A tyrosine on one strand of the target, a lactococcin 972 family bacteriocin from Mycetocola, lay where both chains of the starting antibody Fv met its surface. The structures and binding effects described here, however plausible, were predicted and never measured.

Target sequence: MQYPAEGGFWQYGFKNAAIRSYYTVNRVHGSTVVLNGSETVRSVDTAPQKKSVAEKPALNYWGNDDAYYYRVL

Starting design: VH: EVKLEESGAELVRPGASVTLSCAASGYFLFYGSIHWVKQPPVGGLEWIGTLDASSGKTAYNQNFKGRATLTADKSSSTAYMELRSLTSEDSAVYYCTRGVVLYFPHSSTITLDYWGQGTSVTVSS VL: DIQMTQSPSSLSASLGGKVTITCQSSQDISNNLGWYQHKPGKGPRLLIHYASLREPDIPSRFSGSGSGRDYSFSISNLEPEDTATYYCLQLRKLPLTFGAGTKLELK

Backbone model:
């Protein structure tokens, strides 16, 4: 979990057979995961104080070249 | 869905000014930045400038500094570009586009993710 | 200003084939690079950002790679709708600068 300078808190990584990016902040925001540089799941723009959710099932955690990021609007 | 709807085609005389509009829907314009890009009839794309609508900060390509002014209206969620002292070299299609900062664990980047359909400006004597 | 050298300026290719377009920046841009598809009468479409990360709903046959000053963009399994002009854009420093573009035509 990180506490971004933009505010709120951000959780990201591989857990329970999925890559995940969850962000909560008091601004309109979103979060995204990319599996192996190619398969992107981007959350909808999410209202302040609600958790944005991006998840992608991942079958092989130890070989993945994954990316995680968030946006604040 | 995020949309940027640009104003209609303009036919103007040399030396005049034009103001182009870019109406944002599906998000509030003051969340992020607006960039403007020129596409002349021949040649590639040229960045004009940016407005961070929340702070009011602007930056301009030196080729347009002094002739271009970027503004926004919060209540209508609309960005504007005024281009002054027009010449035939300003005949082009002008795009607005949304800038968003993406934050990674140890870095950040800017993207221009949604674009308007473009506004054609023709400057003729 | 960062100069972007995009090549080739035009390509003609067969359906089902593969093409590769390159952009070289005059200084390190640290993956701050987007690839755009542009068709007449429409705004540019973002395909790939941060050099290699595909936008949602962009087919996997579009790919990007590179680092530092040297970047590549490829389209495999070419389809008729891939006829367009493609641009790279560096977003490392202002002014933002585009490559000169690559016009792709399918035979």
């Amino acid at each position: 979990m990180q506490y971004p300078a933009e505010g709120g808190f951000w959780q990201y990584g591989f857990k329970n057979a999925a890559i995940r990016s969850y962000y909560t902040v008091n601004r309109v925001h979103g979060s995204t995961v990319v599996l192996n540089g190619s398969e992107t799941v981007r959350s909808v723009d999410t209202a302040p104080q609600k958790k944005s959710v991006a998840e992608k099932p991942a079958l092989n955690y130890w070989g993945n070249d994954d990316a995680y990021y968030y946006r604040v609007l | 869905e995020v949309k940027l709807e640009e104003s209609g085609a303009e036919l103007v005389r040399p030396g005049a000014s034009v103001t182009l509009s870019c109406a944002a829907s599906g998000y509030f314009l003051f969340y992020g930045s607006i960039h403007w890009v020129k596409q002349p009839p021949v040649g590639g794309l040229e960045w004009i400038g940016t407005l961070d609508a929340s702070s009011g900060k602007t930056a301009y390509n030196q080729n347009f500094k002094g002739r271009a002014t970027l503004t926004a209206d919060k209540s209508s969620s609309t960005a504007y570009m005024e281009l002054r002292s027009l010449t035939s070299e300003d005949s082009a299609v002008y795009y607005c586009t949304r800038g968003v900062v993406l934050y990674f664990p140890h870095s950040s980047t800017i993207t221009l993710d949604y674009w308007g359909q473009g506004t054609s400006v023709t400057v003729s004597s | 200003d960062i100069q972007m050298t995009q090549s080739p300026s035009s390509l003609s290719a067969s359906l089902g084939g593969k093409v590769t377009i390159t952009c070289q920046s005059s200084q390190d841009i640290s993956n701050n690079l987007g690839w755009y598809q542009h068709k007449p009468g429409k705004g540019p479409r973002l395909l790939i950002h941060y050099a290699s990360l595909r936008e949602p709903d962009i087919p996997s046959r579009f790919s990007g790679s590179g680092s530092g000053r040297d970047y590549s963009f490829s389209i495999s399994n070419l389809e008729p709708e891939d006829t367009a002009t493609y641009y790279c854009l560096q977003l490392r420093k202002l002014p933002l600068t585009f490559g000169a573009g690559t016009k792709l035509e399918l035979k």

Residues are numbered sequentially along each chain, and those of the antibody are marked heavy or light. The tyrosine, target Tyr69, was flanked by heavy Leu102 and Phe104 and hydrogen-bonded to light His49. Nearby, heavy Tyr103 paired with the backbone of target Tyr70, while CDR-L2 lay across target Ser38, Thr40 and Arg42.

## Light R54F

The first mutant replaced light Arg54, which rested against target Ser38, hydrogen-bonded to that residue's backbone and bonded through its own backbone to target Thr40. It ranked higher and became the working design. Phenylalanine lost the Ser38 hydrogen bond but kept the other contacts, adding packing and a backbone-to-backbone bond with target Gly37. The ring probably settled CDR-L2 against this target loop.

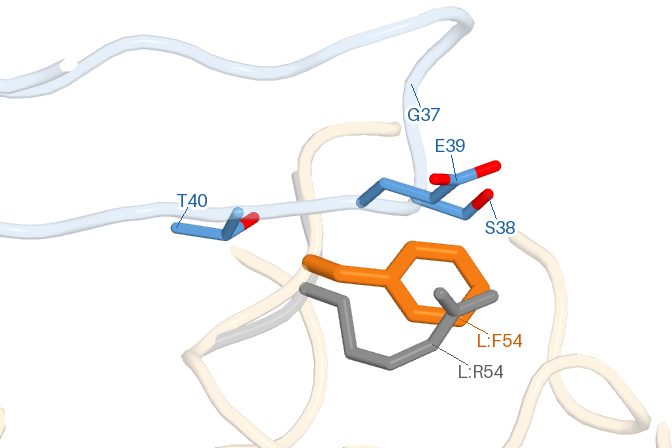
Light R54F beside target Gly37, Ser38 and Thr40, with the old side chain gray, the new one orange and target residues blue. In every panel, a dashed line is a polar contact in that particular model; the text goes by what most predictions agree on, which may be fewer bonds.

## Light L53F

The neighbouring light Leu53, which packed against target Val34 and Ala67, was changed to phenylalanine. This was predicted to impair binding severely, and leucine stayed. No reliable pose emerged, so crowding of these small residues by the ring remained a conjecture.

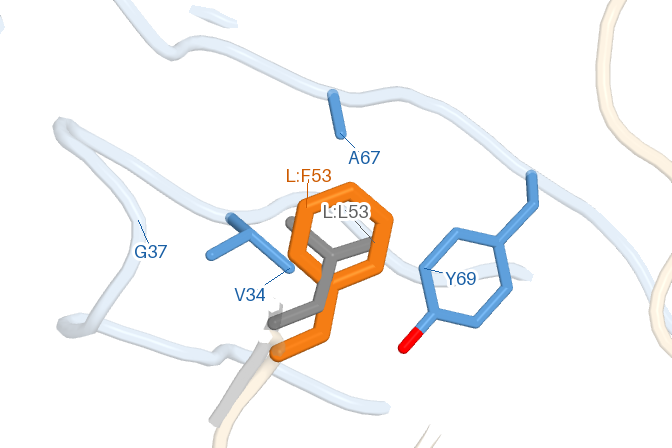
Light L53F with target Val34, Gly37, Ala67 and Tyr69.

## Heavy S54R/S55N

In CDR-H2, heavy Ser54 and Ser55, neither in steady contact with the target, became arginine and asparagine. The pair was predicted to improve binding and was carried forward. Heavy Asn55 made no lasting contact, and heavy Arg54 approached target Arg27, a normally repulsive pairing. The contacts did not explain the gain.

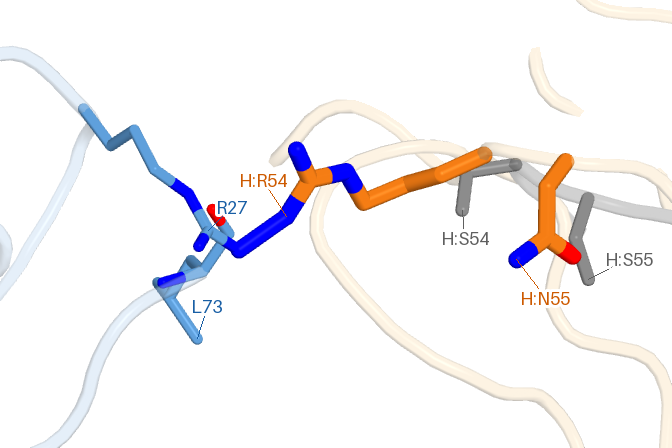
Heavy S54R/S55N with target Arg27 and Leu73.

## Heavy R54Q/light P56D

Glutamine replaced heavy Arg54 near target Arg27, and aspartate replaced light Pro56, which lay against target Thr40 and Arg42. The mutant ranked far lower and was discarded. Glutamine found no steady partner and aspartate only grazed the proline's former neighbours, while target Arg42 formed a salt bridge with heavy Asp113 and neared heavy Arg98. Lost proline packing may have mattered, though neither replacement was isolated.

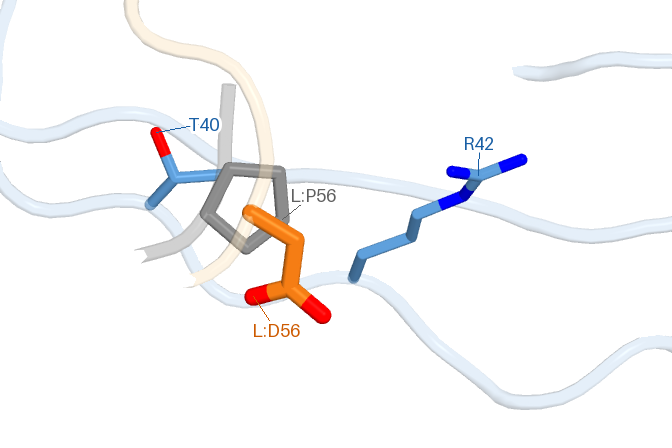
Light P56D beside target Thr40 and Arg42.

## Heavy Y31V

Heavy Tyr31 in CDR-H1, which covered target Val28 and Leu73, was shortened to valine. Predicted binding improved, and the replacement entered the working design. Valine kept only the Leu73 contact, but heavy Phe28 gained packing with target Thr46 and Ala47, as did heavy Arg54 with target Arg27. Light His49 stopped packing against target Tyr69. The benefit may have come from neighbouring residues resettling.

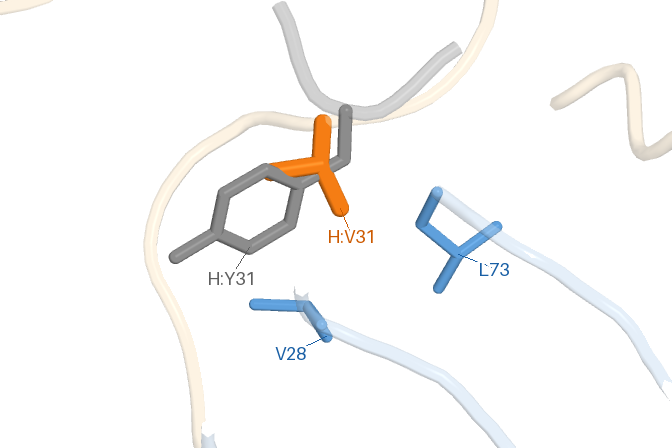
Heavy Y31V beside target Val28 and Leu73.

## Heavy Y103M/light S52Y

Methionine replaced heavy Tyr103, which lay against target Glu6 and Tyr70, and tyrosine replaced light Ser52, which brushed target Gly37. Ranking far lower, the pair was dropped. Methionine preserved the packing and backbone bond with Tyr70 but lost Glu6, and light Tyr52 merely skimmed target Gly37 and Asp65. A new bond from the heavy Pro105 backbone to target Gln2 did not compensate. The broad ring at heavy position 103 may have been needed to span both partners.

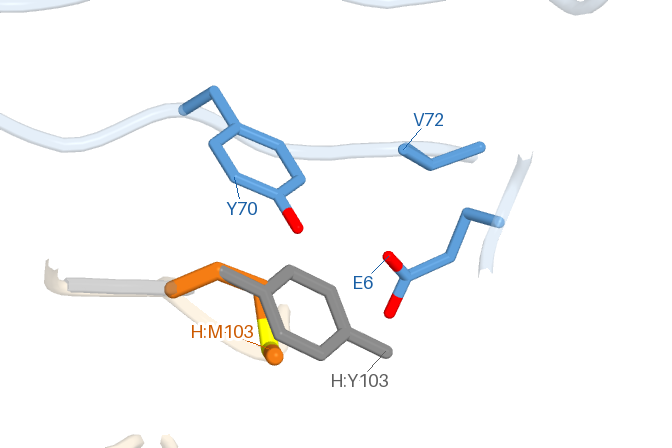
Heavy Y103M with target Glu6, Tyr70 and Val72.

## Heavy R98E/light P56R

This mutant reversed the charge of heavy Arg98, salt-bridged to target Asp45 and close to target Arg71, and substituted arginine for light Pro56 over target Thr40 and Arg42. It was predicted to impair binding greatly and was rejected. Glutamate made no steady contact, and light Arg56 faced the like charge of target Arg42. Both changes looked electrostatically unfavourable, apparently outweighing new contacts from light Glu55 and His49.

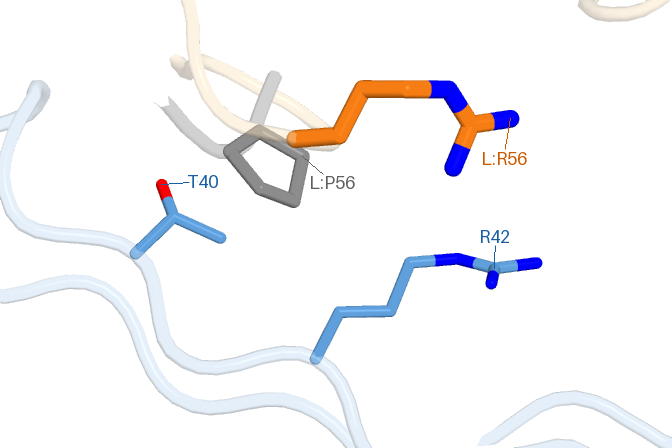
Light P56R beside target Thr40 and Arg42.

## Heavy Y103L/F104Y

Two CDR-H3 aromatics changed together: heavy Tyr103, on target Glu6 and Tyr70, became leucine, and heavy Phe104, on target Tyr69, became tyrosine. The mutant ranked far lower than the working design, which stood. The complex could not be modelled with confidence, leaving it unclear whether the missing ring or the added hydroxyl was responsible.

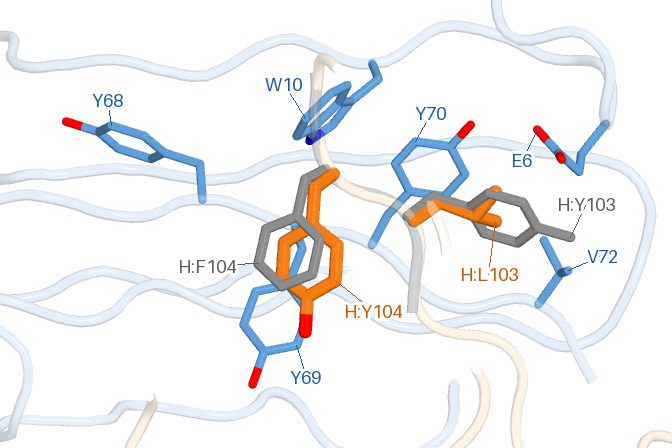
Heavy Y103L/F104Y with target Glu6, Trp10, Tyr69 and Tyr70.

## Heavy G32S

Heavy Gly32, in glancing contact with target Leu73, was changed to serine. The replacement was predicted to impair binding and was not kept. Serine had no steady contact with the target. Glycine may have allowed a close approach or a backbone shape that a side chain disfavoured.

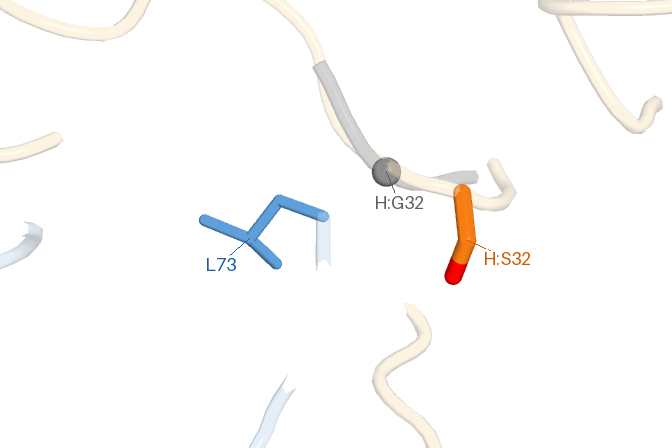
Heavy G32S near target Leu73.

## Heavy F28N/P105I

Asparagine replaced heavy Phe28, which spanned target Val28, Asp45, Thr46 and Ala47, and isoleucine replaced heavy Pro105, seated on target Trp10 and Tyr12. The combination ranked far lower and was set aside. Isoleucine retained both aromatic partners, whereas asparagine held none of the phenylalanine's, and heavy Arg54 stopped packing against target Arg27. Losing the phenyl ring was a likely cost, although the proline's rigidity could also have mattered.

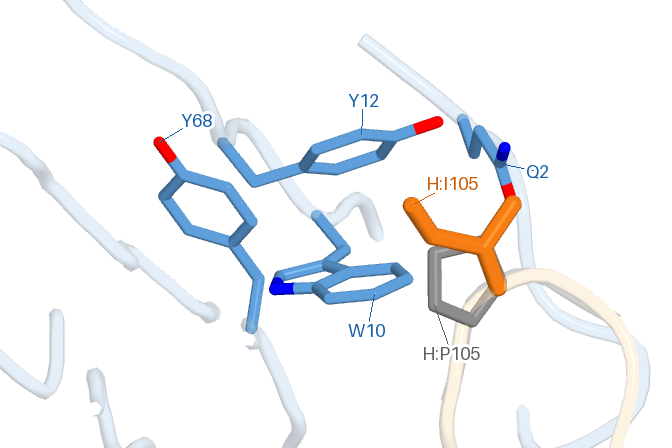
Heavy P105I with target Gln2, Trp10, Tyr12 and Tyr68.

## Heavy L29A/V31Y

Heavy Leu29, which had no steady target contact, was trimmed to alanine, and heavy Val31, on target Leu73, reverted to tyrosine. This mutant ranked higher and became the working design. Tyrosine again reached both Val28 and Leu73 of the target, while alanine stayed off the interface. Because valine had been preferred alongside heavy Leu29, the smaller alanine may have changed how CDR-H1 accommodated the ring.

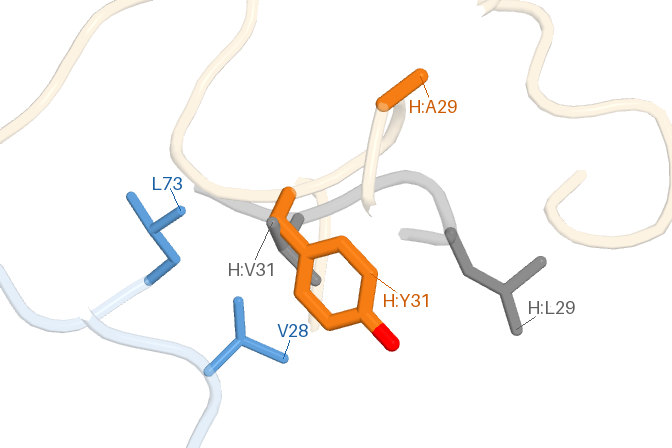
Heavy L29A/V31Y with target Val28 and Leu73.

## Heavy F104I/light H49S

Two partners of target Tyr69 were exchanged: heavy Phe104, which packed against it, for isoleucine, and light His49, its hydrogen-bond partner, for serine. Predicted binding was severely impaired, and neither was adopted. Isoleucine still touched Tyr69, but serine, probably too short, lost the bond. Although new contacts formed with target Arg42 and Val72, heavy Val100 left target Arg71, light Leu53 left target Ala67, and light Phe54 lost its bond to target Gly37, suggesting a wider shift.

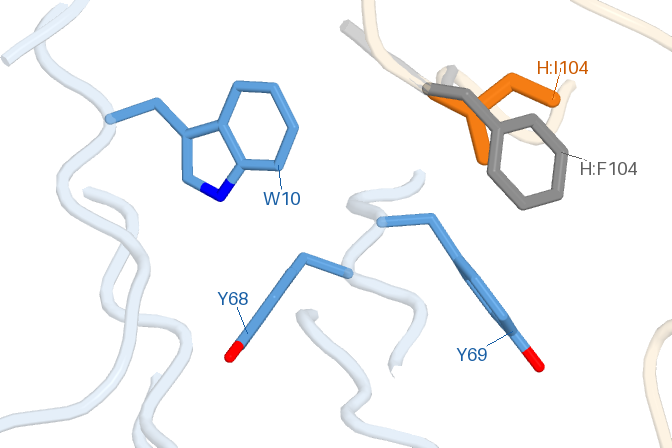
Heavy F104I with target Trp10, Tyr68 and Tyr69.

## Heavy F28N/Y114W

Heavy Phe28, on target Val28 and the Asp45 to Ala47 loop, again became asparagine, while tryptophan replaced heavy Tyr114, which hydrogen-bonded to target Arg42. The mutant ranked lower and was not retained. Asparagine kept Val28 and Asp45 but lost Thr46 and Ala47, and tryptophan, lacking the hydroxyl, made no steady contact. Either loss could have outweighed a new bond from the heavy Pro105 backbone to target Gln2.

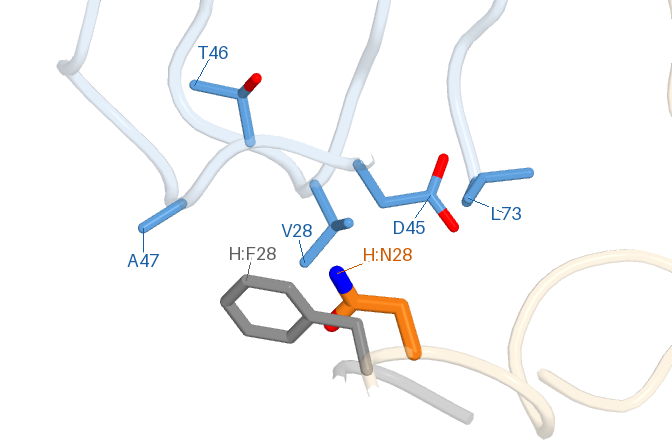
Heavy F28N with target Val28, Asp45, Thr46 and Ala47.

## Heavy V100P

Proline was introduced at heavy Val100, which nestled against target Arg71 and Leu73. The change was predicted to impair binding, so valine remained. Proline lost Arg71 and scarcely reached Leu73, presumably because its ring could not project like a branched side chain or constrained the loop.

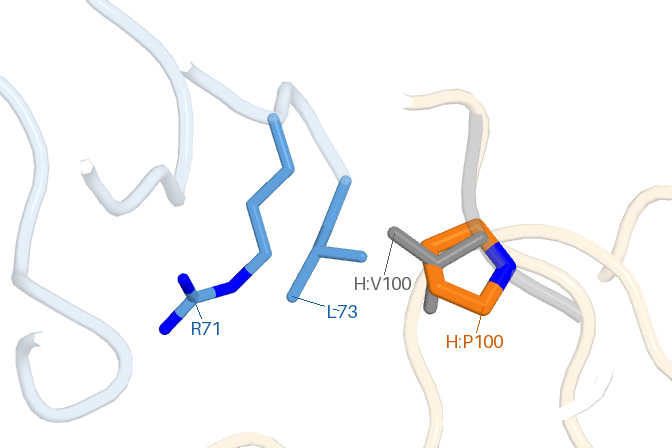
Heavy V100P beside target Arg71 and Leu73.

## Heavy G32S/V100A

Serine at heavy Gly32, beside target Leu73, was combined with alanine at heavy Val100, on target Arg71 and Leu73. The pair ranked lower, leaving the working design unchanged. Serine only brushed Leu73, and alanine appeared too small to reach either partner. Since heavy G32S had been unfavourable alone, the share due to alanine was uncertain.

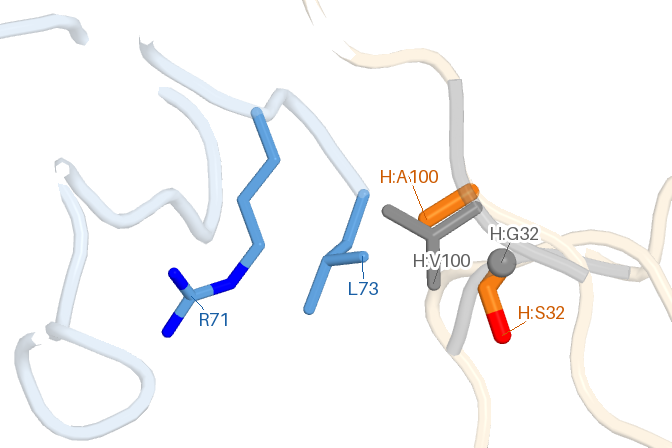
Heavy G32S/V100A with target Arg71 and Leu73.

## What the predictions favoured

The best design carried heavy L29A/S54R/S55N and light R54F. It ranked far higher than the start, and its interface was predicted with confidence.

Final design: VH: EVKLEESGAELVRPGASVTLSCAASGYFAFYGSIHWVKQPPVGGLEWIGTLDARNGKTAYNQNFKGRATLTADKSSSTAYMELRSLTSEDSAVYYCTRGVVLYFPHSSTITLDYWGQGTSVTVSS VL: DIQMTQSPSSLSASLGGKVTITCQSSQDISNNLGWYQHKPGKGPRLLIHYASLFEPDIPSRFSGSGSGRDYSFSISNLEPEDTATYYCLQLRKLPLTFGAGTKLELK

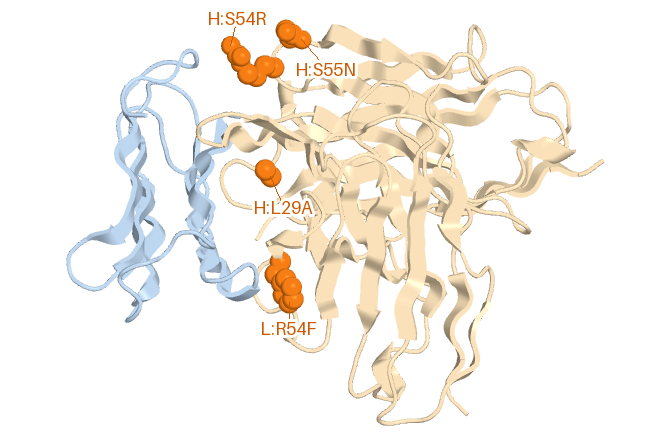
The final complex, with the target pale blue, the antibody pale orange and side chains that differ from the start as orange spheres.

The predictions favoured a binder that enclosed target Tyr69 with hydrophobic heavy Leu102 and Phe104 and a hydrogen bond from light His49. The rest of this core comprised an aromatic heavy Tyr103 across target Glu6 and Tyr70, heavy Pro105 on target Trp10 and Tyr12, and a branched heavy Val100 against target Arg71 and Leu73. Around target Val28 and Leu73, the preferred CDR-H1 had rings at heavy positions 28 and 31, the latter when accompanied by alanine at 29, and glycine at 32. Heavy Arg54 and Asn55 were favoured as a pair, for no evident reason.

In the light chain, the models preferred leucine at 53, phenylalanine at 54 and proline at 56. The target's charges were met by heavy Arg98 at Asp45, and by light Glu55 and the heavy Tyr114 hydroxyl at Arg42. Single replacements argued against phenylalanine at light 53, serine at heavy 32 and proline at heavy 100. Paired replacements argued, less directly, against removing the rings at heavy 28, 103 or 104, shortening light His49, reversing the charge at heavy 98, or placing either charge at light 56.